# Fitting an antibody to a bacterial DUF1330 protein

Our starting design is an antibody Fv that sits against a largely helical patch of a bacterial DUF1330 domain-containing protein.

Target: MNFANKVKKKGNKTMPVYMVMEARVRNQTKYTRYVEGLSSILTDYGGRYLVRGGRTIPLNEGLKPERRQPGLFIILEFPSEVSLRRCLTSNEYREIWPLCHEGAETRAFLLEGEIP

Starting design: VH: DVQLQESGPSLVKPSQTLSLTCSVTGDSVTSGFWSWIRKFPGNRLEYMGFVNMFGDVQYNPSLKSRISITRDTSKNQYYLDLNSVTTEDTATYYCANDPYAYWGQGTLVTVSA VL: DIVLTQSPATLSVTPGNSVSLSCRASQSVRKKLHWYQQKSHESPRLLIKYASTLISGIPSRFSGSGSGTDFTLSINSVETEDFGMYFCQQSGEDYVTFGGGTKLEIK

The two are predicted to dock like this:
Amino acid sequence: MNFANKVKKKGNKTMPVYMVMEARVRNQTKYTRYVEGLSSILTDYGGRYLVRGGRTIPLNEGLKPERRQPGLFIILEFPSEVSLRRCLTSNEYREIWPLCHEGAETRAFLLEGEIP
Amino acid sequence: DVQLQESGPSLVKPSQTLSLTCSVTGDSVTSGFWSWIRKFPGNRLEYMGFVNMFGDVQYNPSLKSRISITRDTSKNQYYLDLNSVTTEDTATYYCANDPYAYWGQGTLVTVSA
Amino acid sequence: DIVLTQSPATLSVTPGNSVSLSCRASQSVRKKLHWYQQKSHESPRLLIKYASTLISGIPSRFSGSGSGTDFTLSINSVETEDFGMYFCQQSGEDYVTFGGGTKLEIK
Repeated sequence: MNFANKVKKKGNKTMPVYMVMEARVRNQTKYTRYVEGLSSILTDYGGRYLVRGGRTIPLNEGLKPERRQPGLFIILEFPSEVSLRRCLTSNEYREIWPLCHEGAETRAFLLEGEIP
Repeated sequence: DVQLQESGPSLVKPSQTLSLTCSVTGDSVTSGFWSWIRKFPGNRLEYMGFVNMFGDVQYNPSLKSRISITRDTSKNQYYLDLNSVTTEDTATYYCANDPYAYWGQGTLVTVSA
Repeated sequence: DIVLTQSPATLSVTPGNSVSLSCRASQSVRKKLHWYQQKSHESPRLLIKYASTLISGIPSRFSGSGSGTDFTLSINSVETEDFGMYFCQQSGEDYVTFGGGTKLEIK
């Protein structure tokens, strides 16, 4: 084994990235179709769901319930920011986007992960 | 309702850069796909490209060396720059919310010596 | 590139009669074919998406059909407000392209 193999076993590692989206659904049928359509698109870009609208449990809202209730959360993982952006600029994503836009009010963030 | 309005010069000389602005109201340019489309004399439509919610772009391959689409989220505007124009770039330019929703009224740009 | 060929280039019709406009794709776009109307001095307006889905607010006299490479826009009982240009647009593969258009004019 030479030095290059040890140092470059991965070579150019990229940070995984996460797209976190909170959604307040207005049209369940359209939103469900968006989520299902996105599932089939993700695999072409190395993406996957980590969280797919499961139950959201507040942890620190104890005795002060005045806070706005959280919406549904989706968390996507991509191997790199490049792969996420290729997914979101793909023709397939553009075609399902109206389902998201019409189906829910959303707020989304791109989060950088750590290099493993 | 989303409204889009194009603005910019109506006359550009050959070899110059054509620069247009699309002003958006009723939605944010940080949400969705924001496109430029042009209509030539003779009624042929050409899709030029878009900028999306992350500021990423995709361009028509025939224009890729000359086109730039950018945005200013604080002004809720997005822009078209088309370099090195010729008289064949004479067209009515539209901004549009992609896909299928809203179009601006269009602005005629003439490229003439 | 996927080339969309529209025919006829011009179609003259008397109000009250029905017409069909053709759009043919150079390769299959499945159902990802859309129809627009553009009247003089106006922006394009989407009529039909995905070959046959009528857009809300568009009169029911408009209908679309087809799949693969052959598509038709039909207007039953043309009204005077229907005259203008009609374009097809595909979103099947790669980047979006438009057909050359059909001009619908009064006979």

All structures and outcomes here are model predictions, so experiments might show something different. Binder residues carry H: or L: for the heavy or light chain, and target residues have no prefix. Numbering runs sequentially along each chain rather than following an antibody scheme.

H:Phe33, H:Phe50, H:Met53 and H:Phe54 rest along the target between Leu84 and Trp97. Around them, salt bridges join H:Asp56 to Arg85, H:Asp98 to Arg94 and L:Lys32 to Glu95.

## Step 1

Q: H:Ser31, in CDR-H1, grazes Trp97 and His101. Which way, if any, does H:Ser31Gly move binding?

A: Predicted binding does not shift. Glycine's backbone hydrogen-bonds to both residues and H:Phe54 reaches Met19, without evident benefit. The starting design remains the running best.

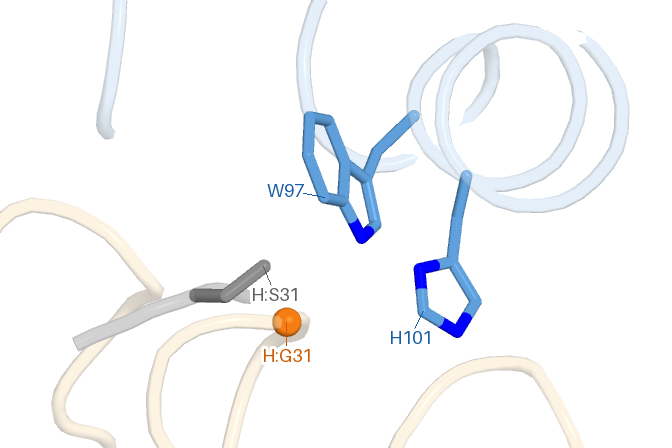
H:Ser31Gly, with the old side chain gray, the new residue orange, and target Trp97 and His101 blue. The close-ups each come from a single predicted structure, whose polar contacts are dashed; the discussion ignores those that don't recur across predictions.

## Step 2

Q: H:Ser31 brushes Trp97 and His101, while H:Gln58 in CDR-H2 brushes Thr89 and Arg94. Would H:Ser31Arg/H:Gln58Asn strengthen binding?

A: Yes, it is predicted to, and the pair enters the running best. Arginine only skims Trp97, while asparagine hydrogen-bonds to Thr89's backbone. The shorter amide may fit better, but neither replacement is tested alone.

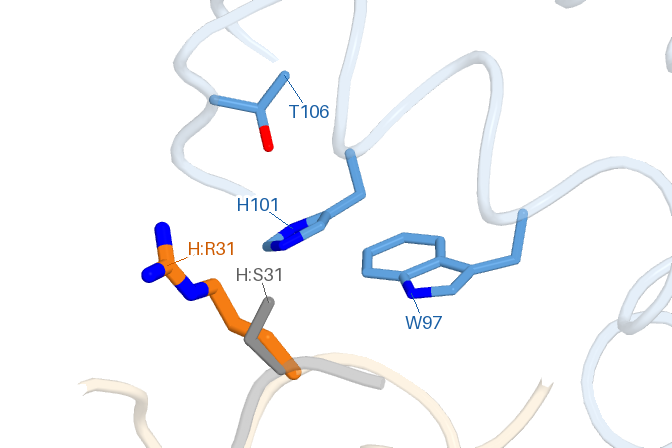
H:Ser31Arg with target Trp97, His101 and Thr106.

## Step 3

Q: H:Phe33 in CDR-H1 lies against Tyr93, Arg94 and Trp97, and the backbone of L:Asp94 in CDR-L3 hydrogen-bonds to Asn91. Is H:Phe33Gln/L:Asp94Asn affinity-enhancing, affinity-reducing or neutral?

A: Sharply affinity-reducing in the prediction, so both are dropped. No reliable bound arrangement emerges. Losing the aromatic ring is a plausible cause, though this step cannot separate the two replacements.

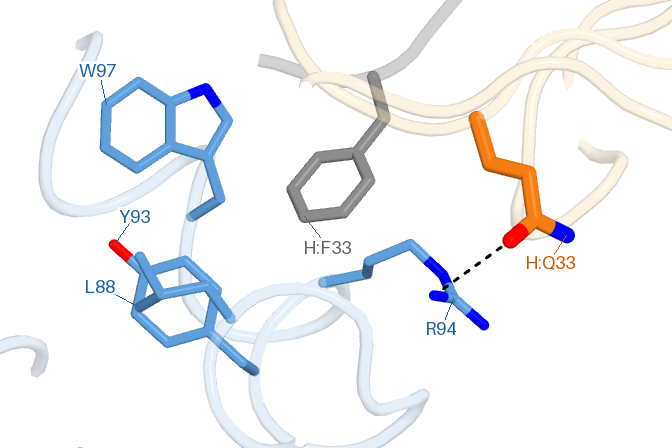
H:Phe33Gln with target Leu88, Tyr93, Arg94 and Trp97.

## Step 4

Q: H:Asn52 in CDR-H2 hydrogen-bonds to Thr89 and Leu88's backbone. Should H:Asn52Val be avoided?

A: Not necessarily; it is computed as neutral, and asparagine stays. Valine and H:Asp56 settle against Thr89, while H:Met53 loses Trp97 and L:Tyr50 loses Glu95. The gains and losses may cancel.

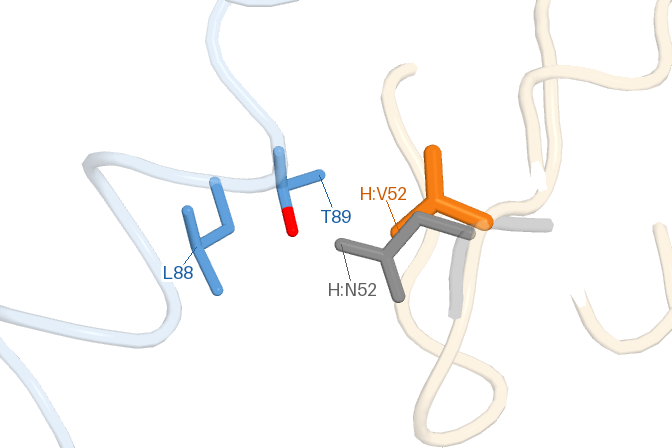
H:Asn52Val with target Leu88 and Thr89.

## Step 5

Q: H:Phe50 in CDR-H2 presses against Thr89 and Arg94. Is H:Phe50Ser good or bad for binding?

A: Very bad, by prediction, so phenylalanine stays. The antibody can no longer be placed with confidence. Serine is probably too small to fill the ring's space.

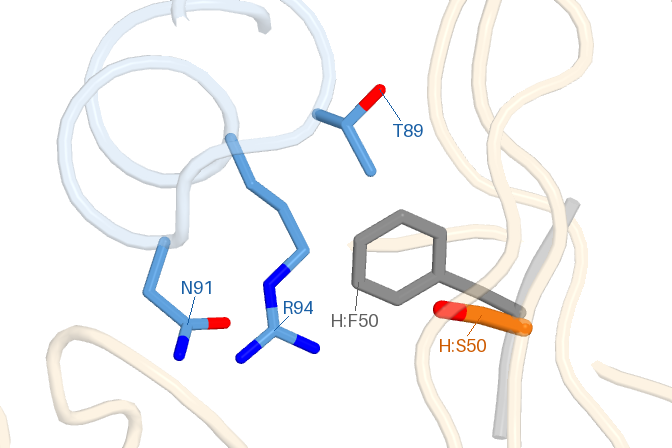
H:Phe50Ser, laid onto the earlier design's pose, with target Thr89, Asn91 and Arg94.

## Step 6

Q: H:Asn58 hydrogen-bonds to Thr89's backbone. Can we order H:Asn58Asp without worrying about losing binding?

A: No, binding is expected to drop, and we keep asparagine. Aspartate finds no lasting contact. It lacks the amide's hydrogen-bond donor, and its negative charge may sit poorly near a backbone carbonyl.

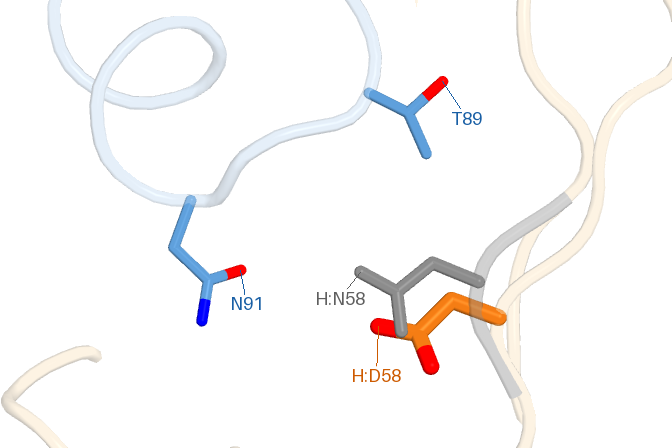
H:Asn58Asp with target Thr89 and Asn91.

## Step 7

Q: H:Asp56 in CDR-H2 leans on Arg85 and forms a salt bridge with it. In which direction, if any, does H:Asp56Met take binding?

A: Upward: modelled binding improves, and methionine joins the running best. It lies across Leu84, Arg85, Leu88 and Thr89, suggesting that covering this leucine-rich patch outweighs an ion pair.

Elsewhere, H:Arg31 meets His101 and hydrogen-bonds to its backbone, although it nears the like-charged Arg26. H:Asn52 loses its Thr89 bond, and H:Phe54 leaves Leu84 and Arg85.

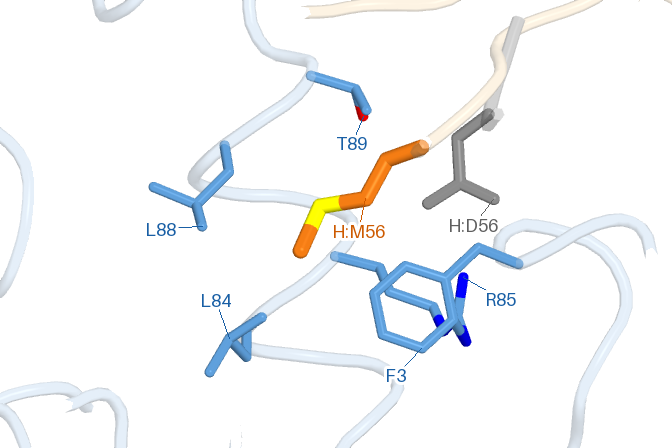
H:Asp56Met with target Leu84, Arg85, Leu88 and Thr89.

## Step 8

Q: H:Val57 in CDR-H2 skims Thr89, and L:Glu93 in CDR-L3 hydrogen-bonds to Asn91 through its own backbone. Would H:Val57Thr/L:Glu93Ser bind more strongly?

A: No, predicted binding stays about the same, and neither is kept. Both contacts persist, probably because they depend little on these side chains.

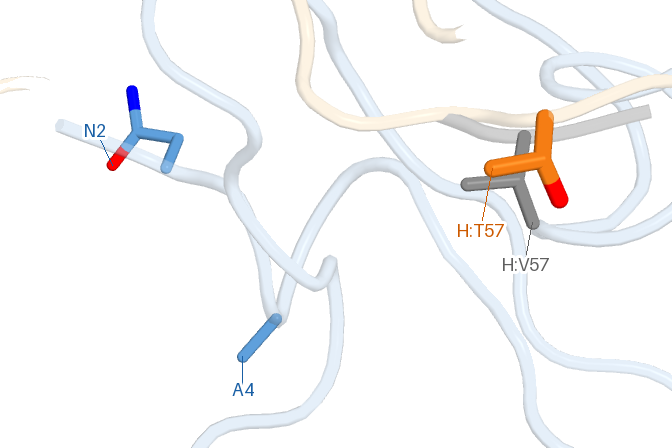
H:Val57Thr with target Asn2 and Ala4.

## Step 9

Q: H:Asn52 still hydrogen-bonds to Leu88's backbone. Does H:Asn52Asp enhance affinity, reduce it or leave it alone?

A: It greatly reduces predicted affinity and is discarded. Aspartate hardly reaches Leu88 and Thr89. Since valine is tolerated without that bond in step 4, the likelier problem is a negative charge shielded from water.

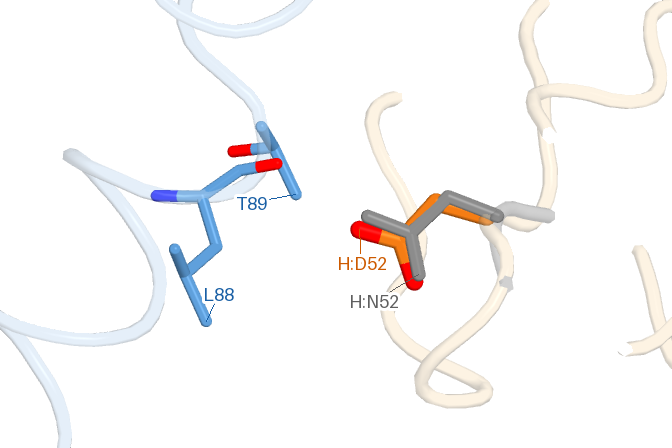
H:Asn52Asp with target Leu88 and Thr89.

## Step 10

Q: In the running best, H:Asn58 now only grazes Thr89. Should we steer clear of H:Asn58His?

A: Not necessarily; the prediction is neutral, and asparagine remains. Histidine touches Thr89 just as lightly. This tolerance suggests that aspartate's trouble here is its charge.

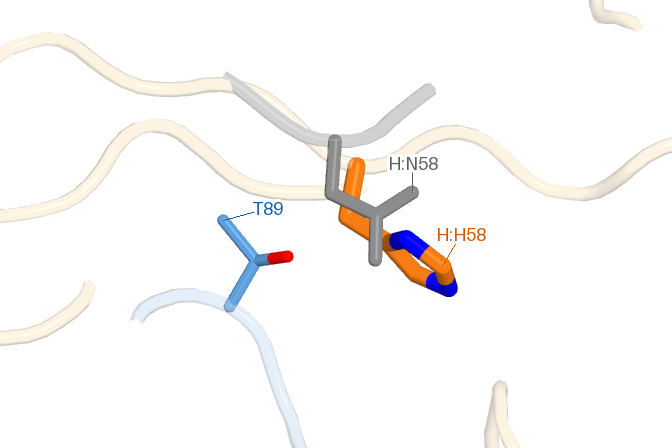
H:Asn58His with target Thr89.

## Step 11

Q: H:Phe50 currently rests on Thr89. Good or bad for binding: H:Phe50Arg?

A: Bad, with a large predicted loss, so it is set aside. Arginine hydrogen-bonds to Asn91 and Thr89's backbone but brings positive charge close to Arg94. H:Asp27 and H:Arg31 also lose their bonds to His101. Repulsion and the missing ring probably outweigh the new bonds.

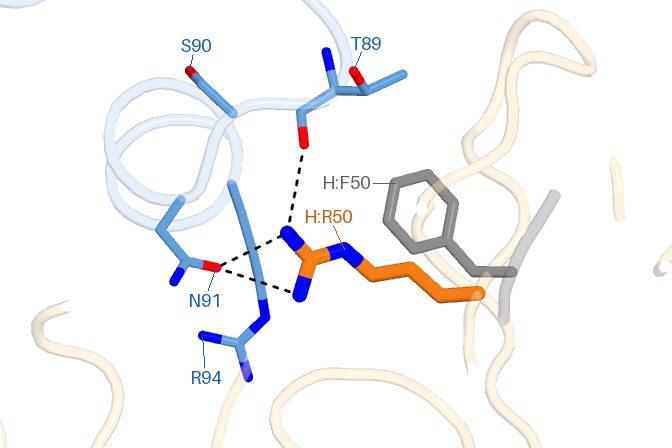
H:Phe50Arg with target Thr89, Ser90, Asn91 and Arg94.

## Step 12

Q: H:Met53 in CDR-H2 sits against Tyr93 and Trp97. Can we order H:Met53Pro without fear of weaker binding?

A: Yes, binding is expected to improve, and proline enters the running best. It retains Trp97, while H:Arg31 gains a backbone hydrogen bond to that residue and L:Ser91 loses one to Asn91. Proline restricts the backbone and may hold the loop in a suitable shape.

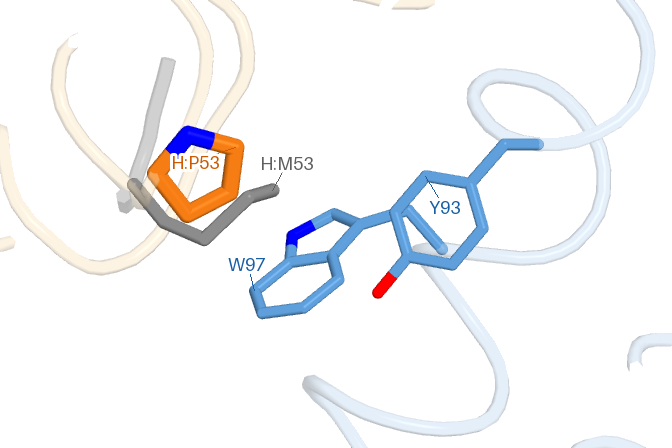
H:Met53Pro with target Tyr93 and Trp97.

## Step 13

Q: H:Asp98 in CDR-H3 lies against Arg94 in a salt bridge. Does H:Asp98Ser send binding up, down or neither?

A: Neither, as computed, and aspartate stays. Serine still touches Arg94, but the bridge disappears, as does the hydrogen bond from framework H:Tyr47 to Arg94. The ion pair may only just repay the cost of shedding water.

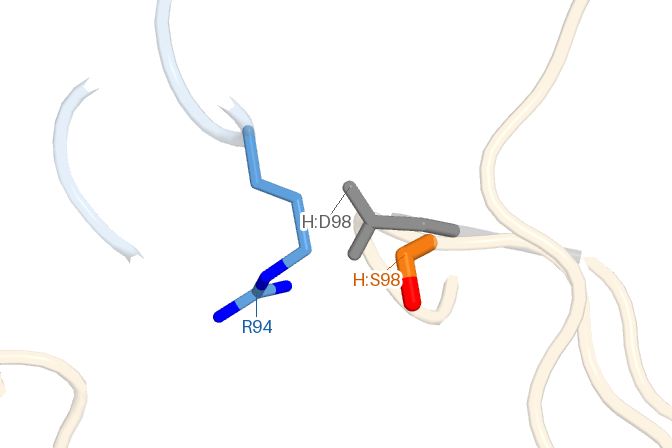
H:Asp98Ser with target Arg94.

## Step 14

Q: H:Phe54 in CDR-H2 now nestles among Met19, Leu88, Tyr93, Trp97 and Ala108. Would H:Phe54Tyr tighten binding?

A: No, modelled binding is about level, so phenylalanine remains. Tyrosine adds a hydrogen bond to Tyr93 but gives up Trp97, and L:Ser91 regains its Asn91 bond. The pocket seems to accept either ring.

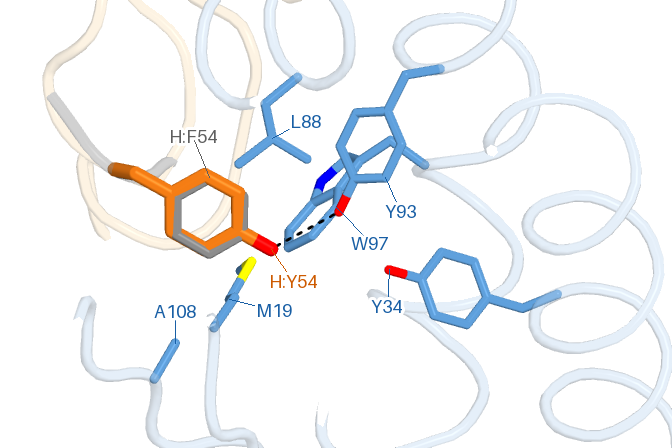
H:Phe54Tyr with target Met19, Leu88, Tyr93, Trp97 and Ala108.

## Step 15

Q: H:Phe33 contacts Tyr93, Arg94 and Trp97. How would you classify H:Phe33Leu: affinity-enhancing, affinity-reducing or neutral?

A: Affinity-reducing by prediction, and it is not kept. Leucine holds Arg94 and Trp97 but misses Tyr93. H:Asp27 settles against His101, while L:Lys32 loses its packing with Glu95. Hydrophobicity alone appears insufficient; the broad ring probably spans this surface better.

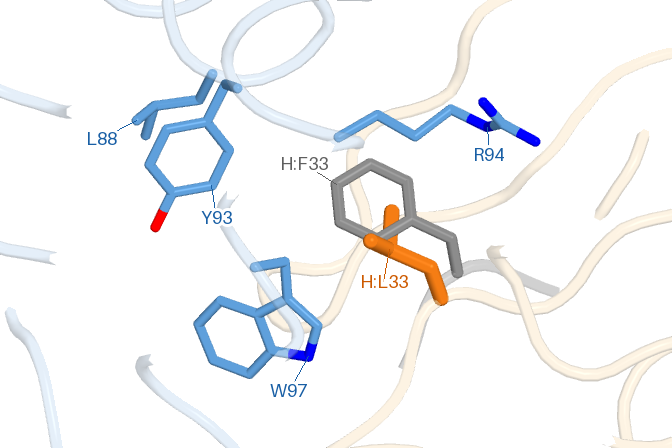
H:Phe33Leu with target Leu88, Tyr93, Arg94 and Trp97.

## Step 16

Q: H:Tyr100 in CDR-H3 rests on Arg94 and hydrogen-bonds to it. L:Asp94 makes its backbone bond to Asn91 near the like-charged Glu92. Is H:Tyr100Leu/L:Asp94Ser one to avoid?

A: Not necessarily; it is predicted to be neutral, leaving the running best unchanged. Leucine scarcely meets Arg94, while serine keeps the backbone bond without the repulsion. The effects may offset each other, or both may be small.

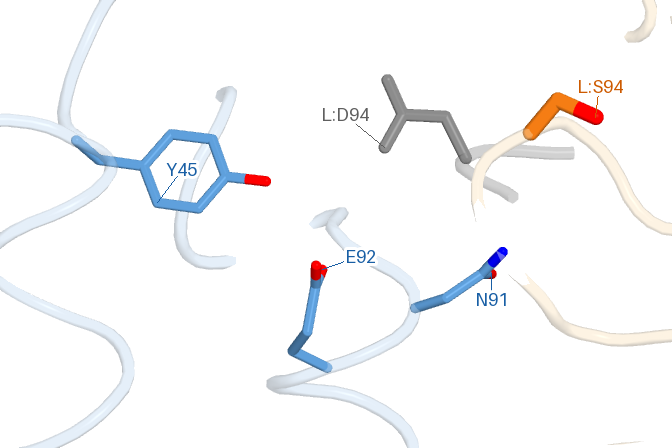
L:Asp94Ser with target Tyr45, Asn91 and Glu92.

## Step 17

Q: H:Val57 brushes Thr89, and H:Asp98 touches and pairs with Arg94. Is H:Val57Thr/H:Asp98Glu good or bad for binding?

A: Neither, in the prediction, and the pair is left behind. Threonine still brushes Thr89, and glutamate preserves the salt bridge. H:Pro99 gains contact with Arg94, and L:Ser91 touches and hydrogen-bonds to Asn91. The contacts do not explain why these additions bring no benefit.

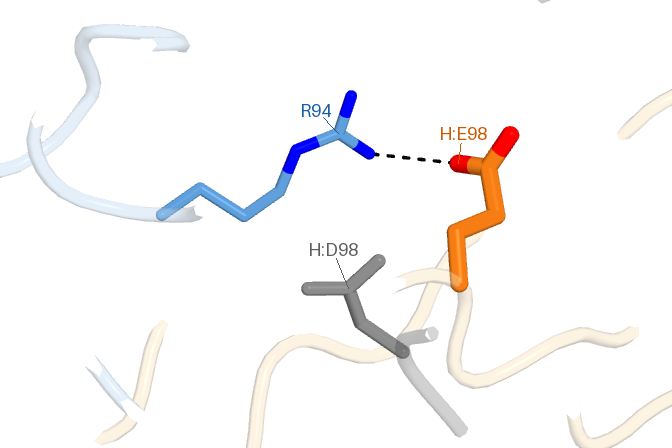
H:Asp98Glu with target Arg94.

## What this target wants

The best design overall carries H:Ser31Arg/H:Met53Pro/H:Asp56Met/H:Gln58Asn. It is predicted to bind far better than the start, through a confidently modelled interface.

Final design: VH: DVQLQESGPSLVKPSQTLSLTCSVTGDSVTRGFWSWIRKFPGNRLEYMGFVNPFGMVNYNPSLKSRISITRDTSKNQYYLDLNSVTTEDTATYYCANDPYAYWGQGTLVTVSA VL: DIVLTQSPATLSVTPGNSVSLSCRASQSVRKKLHWYQQKSHESPRLLIKYASTLISGIPSRFSGSGSGTDFTLSINSVETEDFGMYFCQQSGEDYVTFGGGTKLEIK

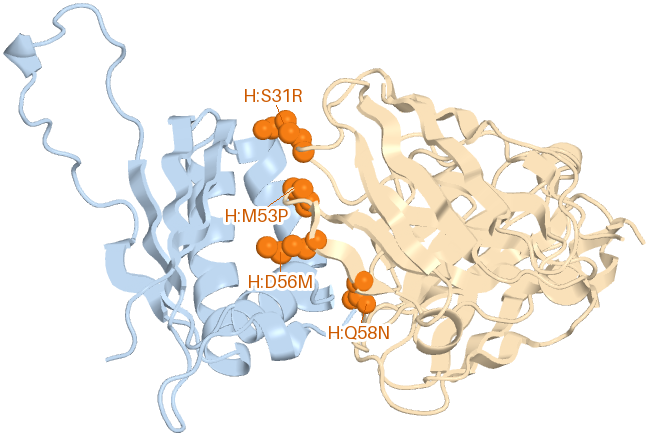
The final complex, with the target pale blue, the binder pale orange and the side chains that differ from the start as orange spheres.

The predictions favor an aromatic core: phenylalanine at H:33 against Tyr93, Arg94 and Trp97, phenylalanine at H:50 against Thr89 and Arg94, and phenylalanine or tyrosine at H:54. They also favor proline at H:53 beside Trp97 and methionine at H:56 over Leu84 and Leu88.

H:Arg31 and H:Asn58 are supported as a pair. In the final model, the arginine forms a salt bridge with Glu105 and hydrogen-bonds to the backbones of His101 and Ala104, while the asparagine bonds to Thr89's backbone. The salt bridge from H:98 appears optional, as does the original one from H:56.

For predicted binding, avoid trading away the rings at H:33 and H:50, placing positive charge at H:50 beside Arg94, or putting aspartate at H:52 or H:58, where uncharged side chains better suit the neighborhood of Leu88 and Thr89.